Client: My target is a halocyanin domain protein from Halobacteriales. Its sequence is: MLAATGSAVAAALAGCLGGGGPSATSDDWEYLEDGPDYGGWFDDTGNFEGTVDWTGRDSVTIDVGAGDDGRLFAPPAVRVDAGTTITWEWSGAGGPHNVVAEDGSFDSGSSTASGDATYEYTPESTGTYRYVCVPHESMGMVGAVDVV

My starting binder is a nanobody: QVQLVESGGGLVQAGGSLRLACIASGRGLSHYNMAWFRQAPGKEREFVAAIRSEDDSTYYGESVKGRFTISRDNAKNTVYLQMNRLKPEDTAVYFCAAASPDVPDVDIPENYKFWGQGTQVTVSS

The predicted pose of the binder on its target:
Amino acid sequence: MLAATGSAVAAALAGCLGGGGPSATSDDWEYLEDGPDYGGWFDDTGNFEGTVDWTGRDSVTIDVGAGDDGRLFAPPAVRVDAGTTITWEWSGAGGPHNVVAEDGSFDSGSSTASGDATYEYTPESTGTYRYVCVPHESMGMVGAVDVV
Amino acid sequence: QVQLVESGGGLVQAGGSLRLACIASGRGLSHYNMAWFRQAPGKEREFVAAIRSEDDSTYYGESVKGRFTISRDNAKNTVYLQMNRLKPEDTAVYFCAAASPDVPDVDIPENYKFWGQGTQVTVSS
């Protein structure tokens, strides 16, 4: 029986030598043509390419600590329907992270570097919700959830 | 963004007490080192007190140590400064400020990113 452990090899190849986390982008993401205007919110966020359209899903996952330095949310901007459960999953890369909304509507608490941490939020009200990783906000570790 | 609004200032006789409050809106204060600074006319901004986000350790300027107490109530998103045995020399505008937890020196005004508008404290002799 061939016992391939490619998942451990893939994780090591994805960011081990760069000290990074999971990929900052994905070819599977479809971007809105006319998504929200965030102003300069994402000017320092290297993986921002627009708002990913995740409408029609019951649940979605955002990686915390993505990219070569482990200091990105991936994807950084998403559109979901109200009632969608959003799970942020920590990679363990890039140091301690948290998820803190600008308006206080969601807050994962103290930052953690644990690769086992998760945080869930189910938005019920429509609107655009900007959030940050407090320790790494000045480095462009920010995100947004557009709830329709 | 963190917006900070101070309250509780006013006129008090020497020897009296005041309690200042600093209420934040937006992000929770629990994520920040919080401090009070003060500025009298024509003088540089002076460090008064700080409380660290990591462990709630408190720090005080020499001129207020033993008389002032900083505290926070994270549930109310508020930082307090209890000021006892006030002296005319305590007369100043008092500012609340917030800094990222990764900045080690709590008594340096330049380390603070968010500032309130200030509240006037006047201690009559």
């Amino acid at each position: 029986m061939l016992a391939a452990t490619g998942s451990a090899v893939a994780a090591a190849l994805a960011g081990c030598l760069g000290g990074g986390g999971p990929s900052a982008t994905s070819d599977d993401w479809e971007y809105l043509e006319d998504g929200p205007d965030y102003g300069g919110w994402f000017d320092d966020t290297g993986n921002f390419e627009g708002t990913v359209d995740w409408t029609g899903r019951d649940s979605v996952t955002i990686d915390v600590g993505a990219g070569d330095d482990g200091r990105l949310f991936a994807p950084p901007a998403v559109r979901v329907d109200a009632g969608t459960t959003i799970t942020w999953e920590w990679s363990g890369a890039g140091g301690p992270h948290n998820v803190v909304a600008e308006d206080g509507s969601f807050d994962s608490g103290s930052s953690t570097a644990s690769g086992d941490a998760t945080y869930e939020y189910t938005p019920e009200s429509t609107g655009t919700y900007r959030y940050v990783c407090v320790p790494h906000e000045s480095m462009g570790m920010v995100g947004a959830v557009d709830v329709v | 963004q963190v917006q900070l609004v101070e309250s509780g200032g006013g006129l008090v006789q020497a020897g009296g007490s005041l309690r200042l409050a600093c209420i934040a809106s937006g992000r929770g204060l629990s994520h920040y080192n919080m401090a009070w600074f003060r500025q009298a006319p024509g003088k540089e901004r002076e460090f008064v007190a700080a409380i660290r986000s990591e462990d709630d350790s408190t720090y005080y300027g020499e001129s207020v140590k033993g008389r002032f107490t900083i505290s926070r109530d994270n549930a109310k998103n508020t930082v307090y400064l209890q000021m006892n045995r006030l002296k005319p020399e305590d007369t100043a505008v008092y500012f609340c400020a917030a800094a990222s937890p990764d900045v080690p020196d709590v008594d340096i005004p330049e380390n603070y990113k968010f500032w309130g508008q200030g509240t006037q404290v006047t201690v009559s002799s």

Where does it sit?

Consultant: On a patch made mostly of loops, where the target's nonpolar V100, V132 and V134 lie near its acidic E102, D107 and E137. The nanobody starts out touching it mainly through CDR1, its first binding loop. All structures and binding effects here are computed, not measured. Numbering runs sequentially along each chain, and residues are the binder's unless marked as the target's.

Client: I'm deciding whether to order a candidate with H31Y, S57T, D105N and K113Q. H31, in CDR1, hydrogen-bonds to target N98 and D107 and rests against target V100, D107, G109 and V134. K113 grazes target E137; S57 and D105 have no lasting contact. Better or worse?

Consultant: Far worse; predicted binding drops, and no reliable pose emerges. Tyrosine may not fit histidine's niche, though the changes can't be separated. The starting design remains our template, the best so far.

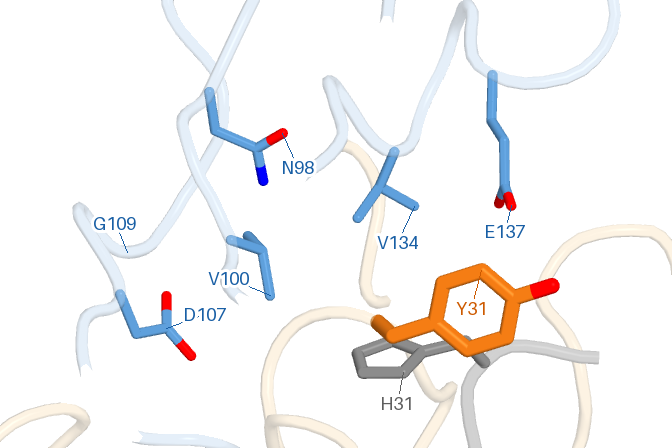
H31Y with target N98, V100, D107 and V134, showing the old side chain in gray, the new in orange and the target in blue. Each close-up shows one of several predicted models, with close polar atoms joined by dashes; the text counts only contacts that most of the models share.

Client: Should H31Y go into affinity maturation with just K113R, which keeps the positive charge near target E137?

Consultant: No; it seems to undermine predicted binding severely, leaving the placement uncertain. Suspicion grows on the shared H31Y, whose longer side chain may spoil the hydrogen bonding, but neither candidate isolates it.

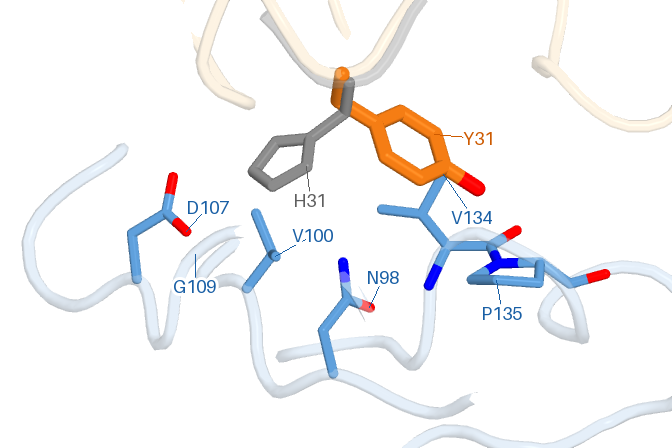
H31Y laid onto the template's pose, near target N98, V100, D107 and V134.

Client: Y32, also in CDR1, leans on target V134. Your verdict on Y32H: tighter, looser or the same?

Consultant: Much looser in the prediction, with no dependable pose. A smaller, more polar ring probably covers that valine poorly.

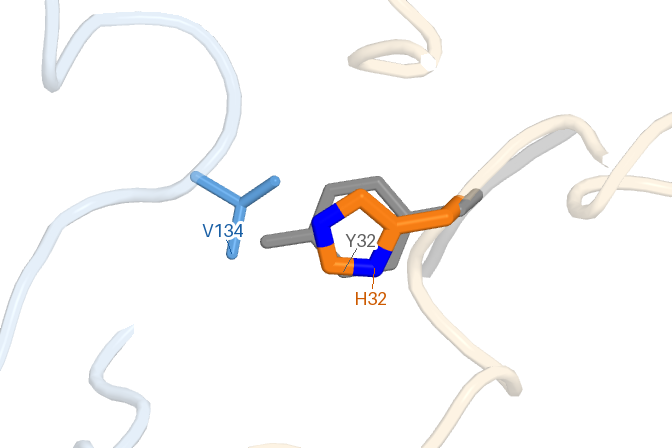
Y32H beside target V134.

Client: D102, in CDR3, only brushes target P135. Would D102L be preferred over the template?

Consultant: Yes, it is predicted to bind better and becomes the template. L102 settles against target P135 and H136. Elsewhere, P101 now meets target P135, while Y32 gains a hydrogen bond to target E137 and F114 rests against that glutamate. Leucine likely suits the proline and histidine rings better than a charged group that is costly to strip of water.

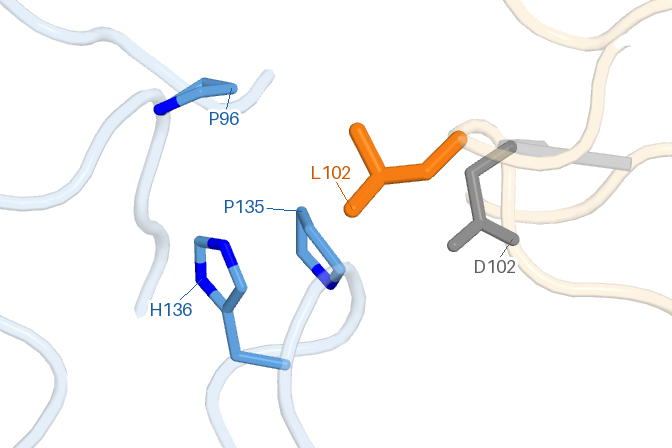
D102L with target P96, P135 and H136.

Client: Neither G28 in CDR1 nor S53 in CDR2 consistently touches the target. Would G28N with S53A hurt the grip?

Consultant: No, it is expected to improve it, so both carry forward. N28 just reaches target D107, while A53 stays out of contact. So light a touch doesn't clearly explain the gain.

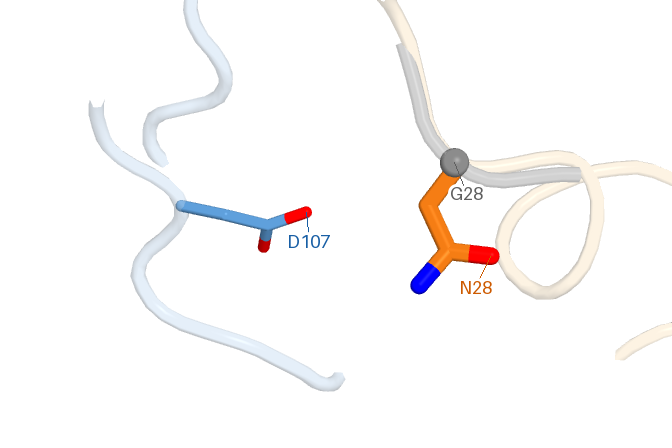
G28N near target D107.

Client: Consider H31Y, N33S, S100D and L102D. H31 bonds to target D107, N33 has no regular partner, S100 in CDR3 hydrogen-bonds to the backbone of target P135, and L102 covers target P135 and H136. Good idea or bad?

Consultant: Bad idea; computed binding falls sharply, and no pose is trustworthy. This undoes the helpful leucine, repeats the suspect tyrosine and adds negative charge against an acidic target. Any of these could contribute.

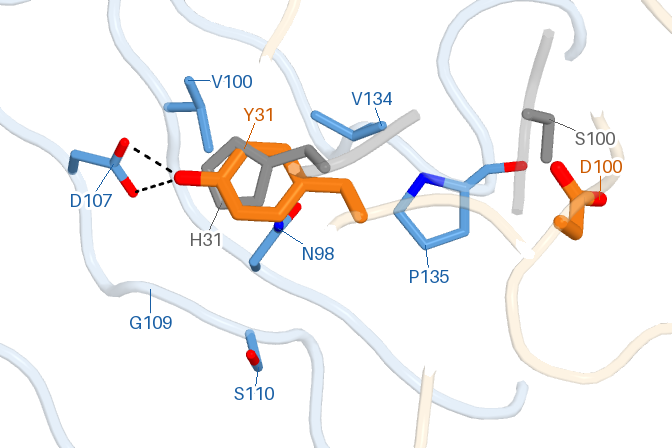
H31Y and S100D with target N98, D107, V134 and P135.

Client: I might order R27L, N28K, Y32Q and S100L together. R27, in CDR1, forms salt bridges with target E102 and E137 and lies against target V100, E102 and V132. N28 skims target D107, Y32 touches target V134 and E137, and S100 bonds to target P135. Does that beat the template?

Consultant: No, predicted binding is far worse, without a credible pose. Leucine can supply neither arginine's salt bridges nor serine's side-chain hydrogen bond, and glutamine lacks tyrosine's ring, so several losses may add up.

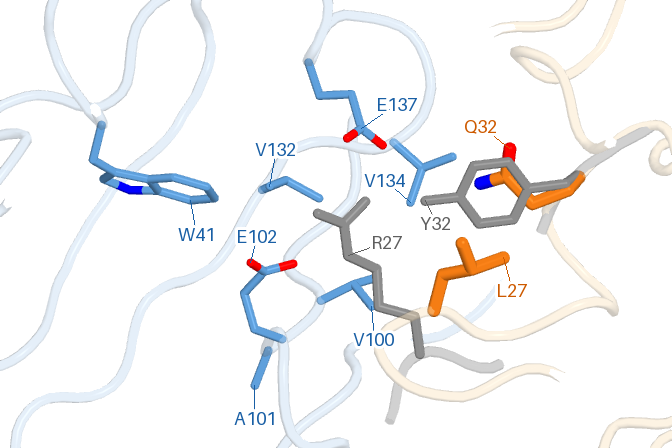
R27L and Y32Q laid onto the template's pose, near target V100, E102, V134 and E137.

Client: Should Y32R alone go into maturation? The tyrosine rests on target V134 and hydrogen-bonds to target E137.

Consultant: No; it appears to weaken modelled binding greatly. R32 still touches target V134 and forms a salt bridge with target E137, but R27 loses its packing against target V100 and V132. The new arginine may crowd out its neighbour. An added salt bridge needn't repay what it disturbs.

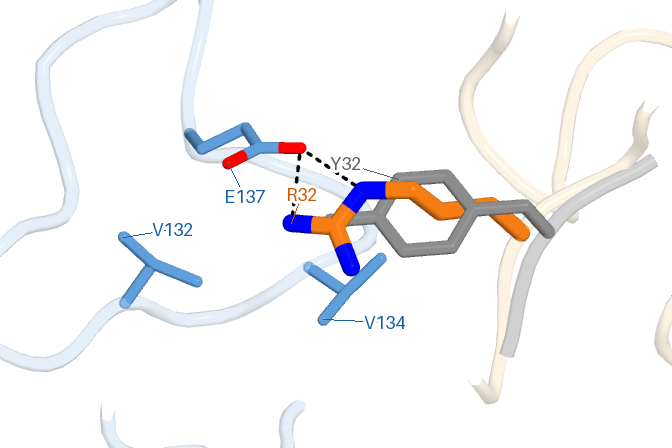
Y32R with target V132, V134 and E137.

Client: In CDR3, P101 sits against target P135, and K113 lightly touches target E137 and S138. What's the verdict on P101I with K113R?

Consultant: Far looser, as computed. Yet I101 keeps the contact, R113 forms a salt bridge with target E137, and H31 regains its bond to target N98, although F114 leaves target E137. The contacts don't explain so large a drop. Losing proline's stiffness is one possibility.

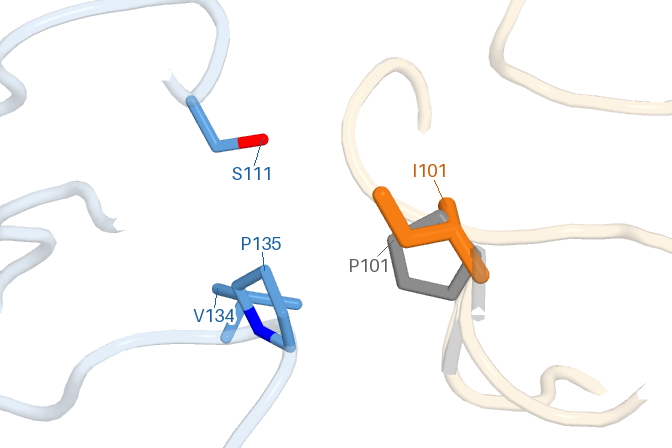
P101I with target S111, V134 and P135.

Client: Would P101G, removing that same ring from beside target P135, be preferred?

Consultant: No, the template is predicted to bind far better, and this candidate finds no convincing pose. Glycine removes the packing surface and frees the backbone, suggesting that proline both touches the target and shapes the loop.

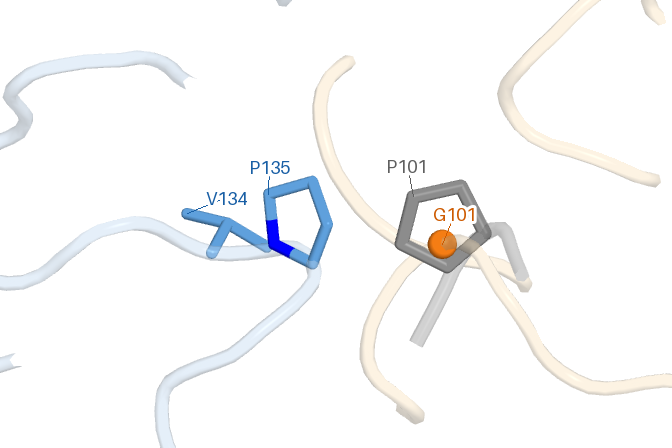
P101G beside target V134 and P135.

Client: Would G26Y, S100G, P101L and L102R hurt the grip? G26, in CDR1, grazes target E102, D103 and G104. The other residues gather around target P135, with L102 also reaching target H136.

Consultant: Yes, they would greatly weaken predicted binding, and the placement is unresolved. Rewriting the stretch around target P135 is a plausible cause; the effect of G26Y can't be read separately.

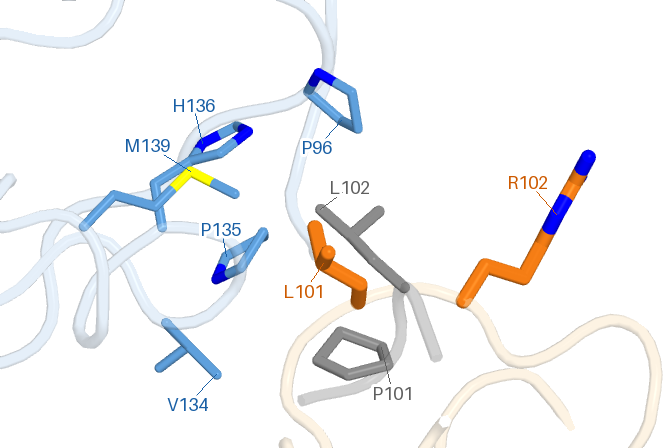
P101L and L102R with target P96, V134, P135 and H136.

Client: How about G26Q, R27Y, S100T and L102W? That changes the glycine near target D103, the arginine bridging target E102 and E137, and the serine and leucine on target P135. Good idea or bad?

Consultant: Bad idea; expected affinity plunges, with no pose to rely on. Tyrosine lacks arginine's charge, and threonine and tryptophan may crowd the CDR3 contact, but no single change can take the blame.

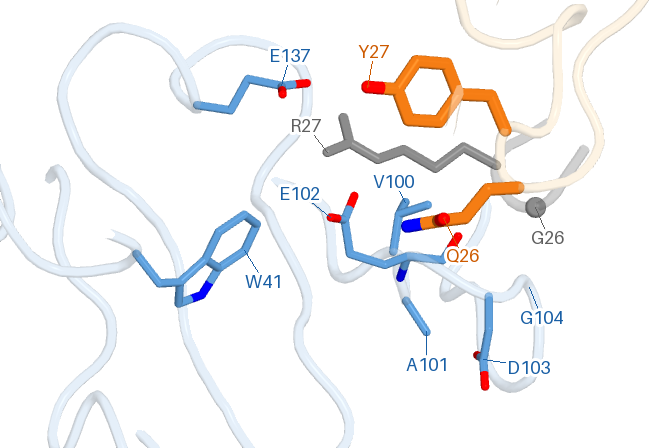
R27Y and G26Q laid onto the template's pose, near target V100, E102, D103 and E137.

Client: I'm weighing an order for R27M with L102S, replacing the arginine on the target's glutamates and valines and the leucine on target P135 and H136. Better or worse?

Consultant: Much worse by prediction, with no settled pose. Methionine is long but uncharged, and serine is small and polar, so both loops probably lose some hold.

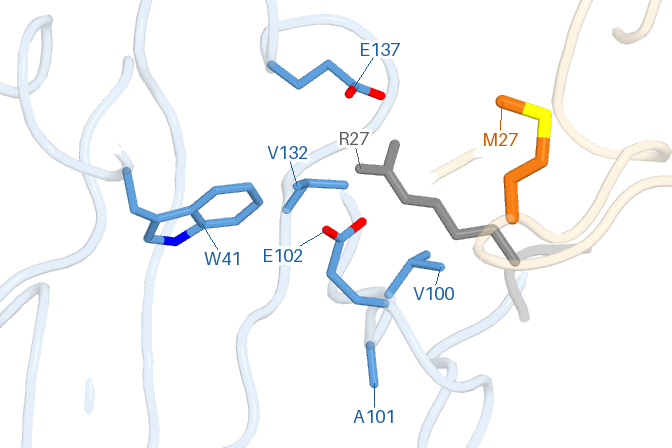
R27M laid onto the template's pose, near target V100, E102, V132 and E137.

Client: Should S100R go into maturation? The serine bonds to the backbone of target P135.

Consultant: No; it seems to undercut computed binding heavily, and no clear pose results. The position probably needs a small side chain close to the target's backbone, and arginine may be too bulky despite the acidic surroundings.

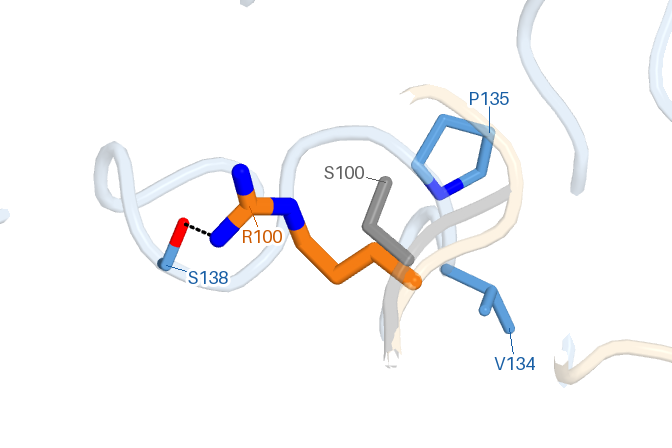
S100R with target V134, P135 and S138.

Client: Give a verdict on G26Q, R52I, P104E and F114A. G26 brushes target E102, D103 and G104, and F114 in CDR3 rests on target E137. R52 in CDR2 and P104 in CDR3 have no stable contact.

Consultant: Tighter, as predicted, so this becomes the template. Q26 lies against target D103, while I52, E104 and A114 make no lasting contact. Y32 loses its hydrogen bond to target E137, and R27 stops packing against target E102 but keeps the salt bridge. The glutamine's reach may help, but credit belongs to the set.

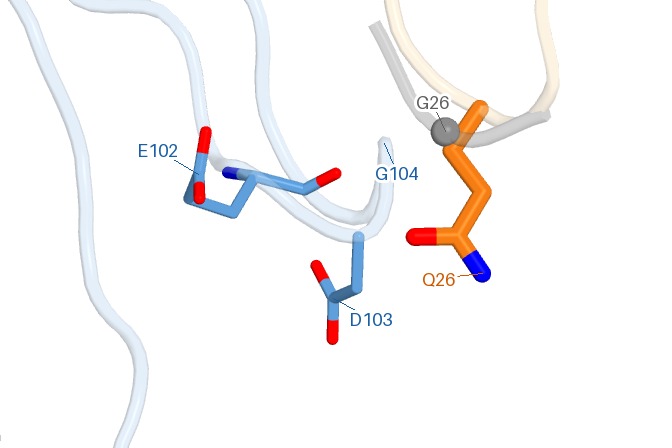
G26Q with target E102, D103 and G104.

Client: Which design is best overall?

Consultant: That last candidate, carrying G26Q, G28N, R52I, S53A, D102L, P104E and F114A. It is predicted to bind far better than the start, with a confidently modelled interface. Its sequence is: QVQLVESGGGLVQAGGSLRLACIASQRNLSHYNMAWFRQAPGKEREFVAAIIAEDDSTYYGESVKGRFTISRDNAKNTVYLQMNRLKPEDTAVYFCAAASPLVEDVDIPENYKAWGQGTQVTVSS

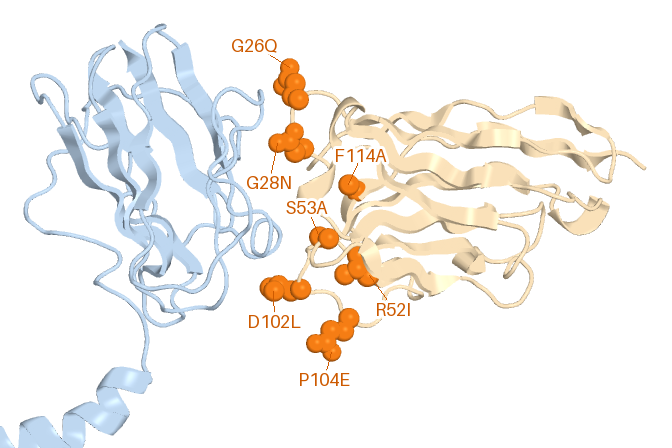
The whole final complex, with the target pale blue, the binder pale orange and side chains that differ from the start as orange spheres.

Client: So what does this target want from a binder?

Consultant: The predictions favor CDR1 and CDR3 working together. In CDR1, they favor R27, whose charge meets target E102 and E137 while it packs against target V100 and V132. They also favor a compact, hydrogen-bonding H31 at target D107 and the aromatic Y32 on target V134. Neutral polar side chains fit alongside, Q26 on target D103 and N28 now hydrogen-bonding to target D107. Of these positions, only 32 is ever changed alone.

In CDR3, they favor a small hydrogen-bond donor, S100, at the backbone of target P135, a rigid P101 against target V134 and P135, and a nonpolar L102 against target P96, P135 and H136.

They disfavor histidine or arginine at binder position 32, arginine at 100, glycine at 101 and aspartate at 102. Less directly, they warn against tyrosine at 31 and against giving up R27. Although the site is acidic, they give no support to adding positive charge at the expense of fit.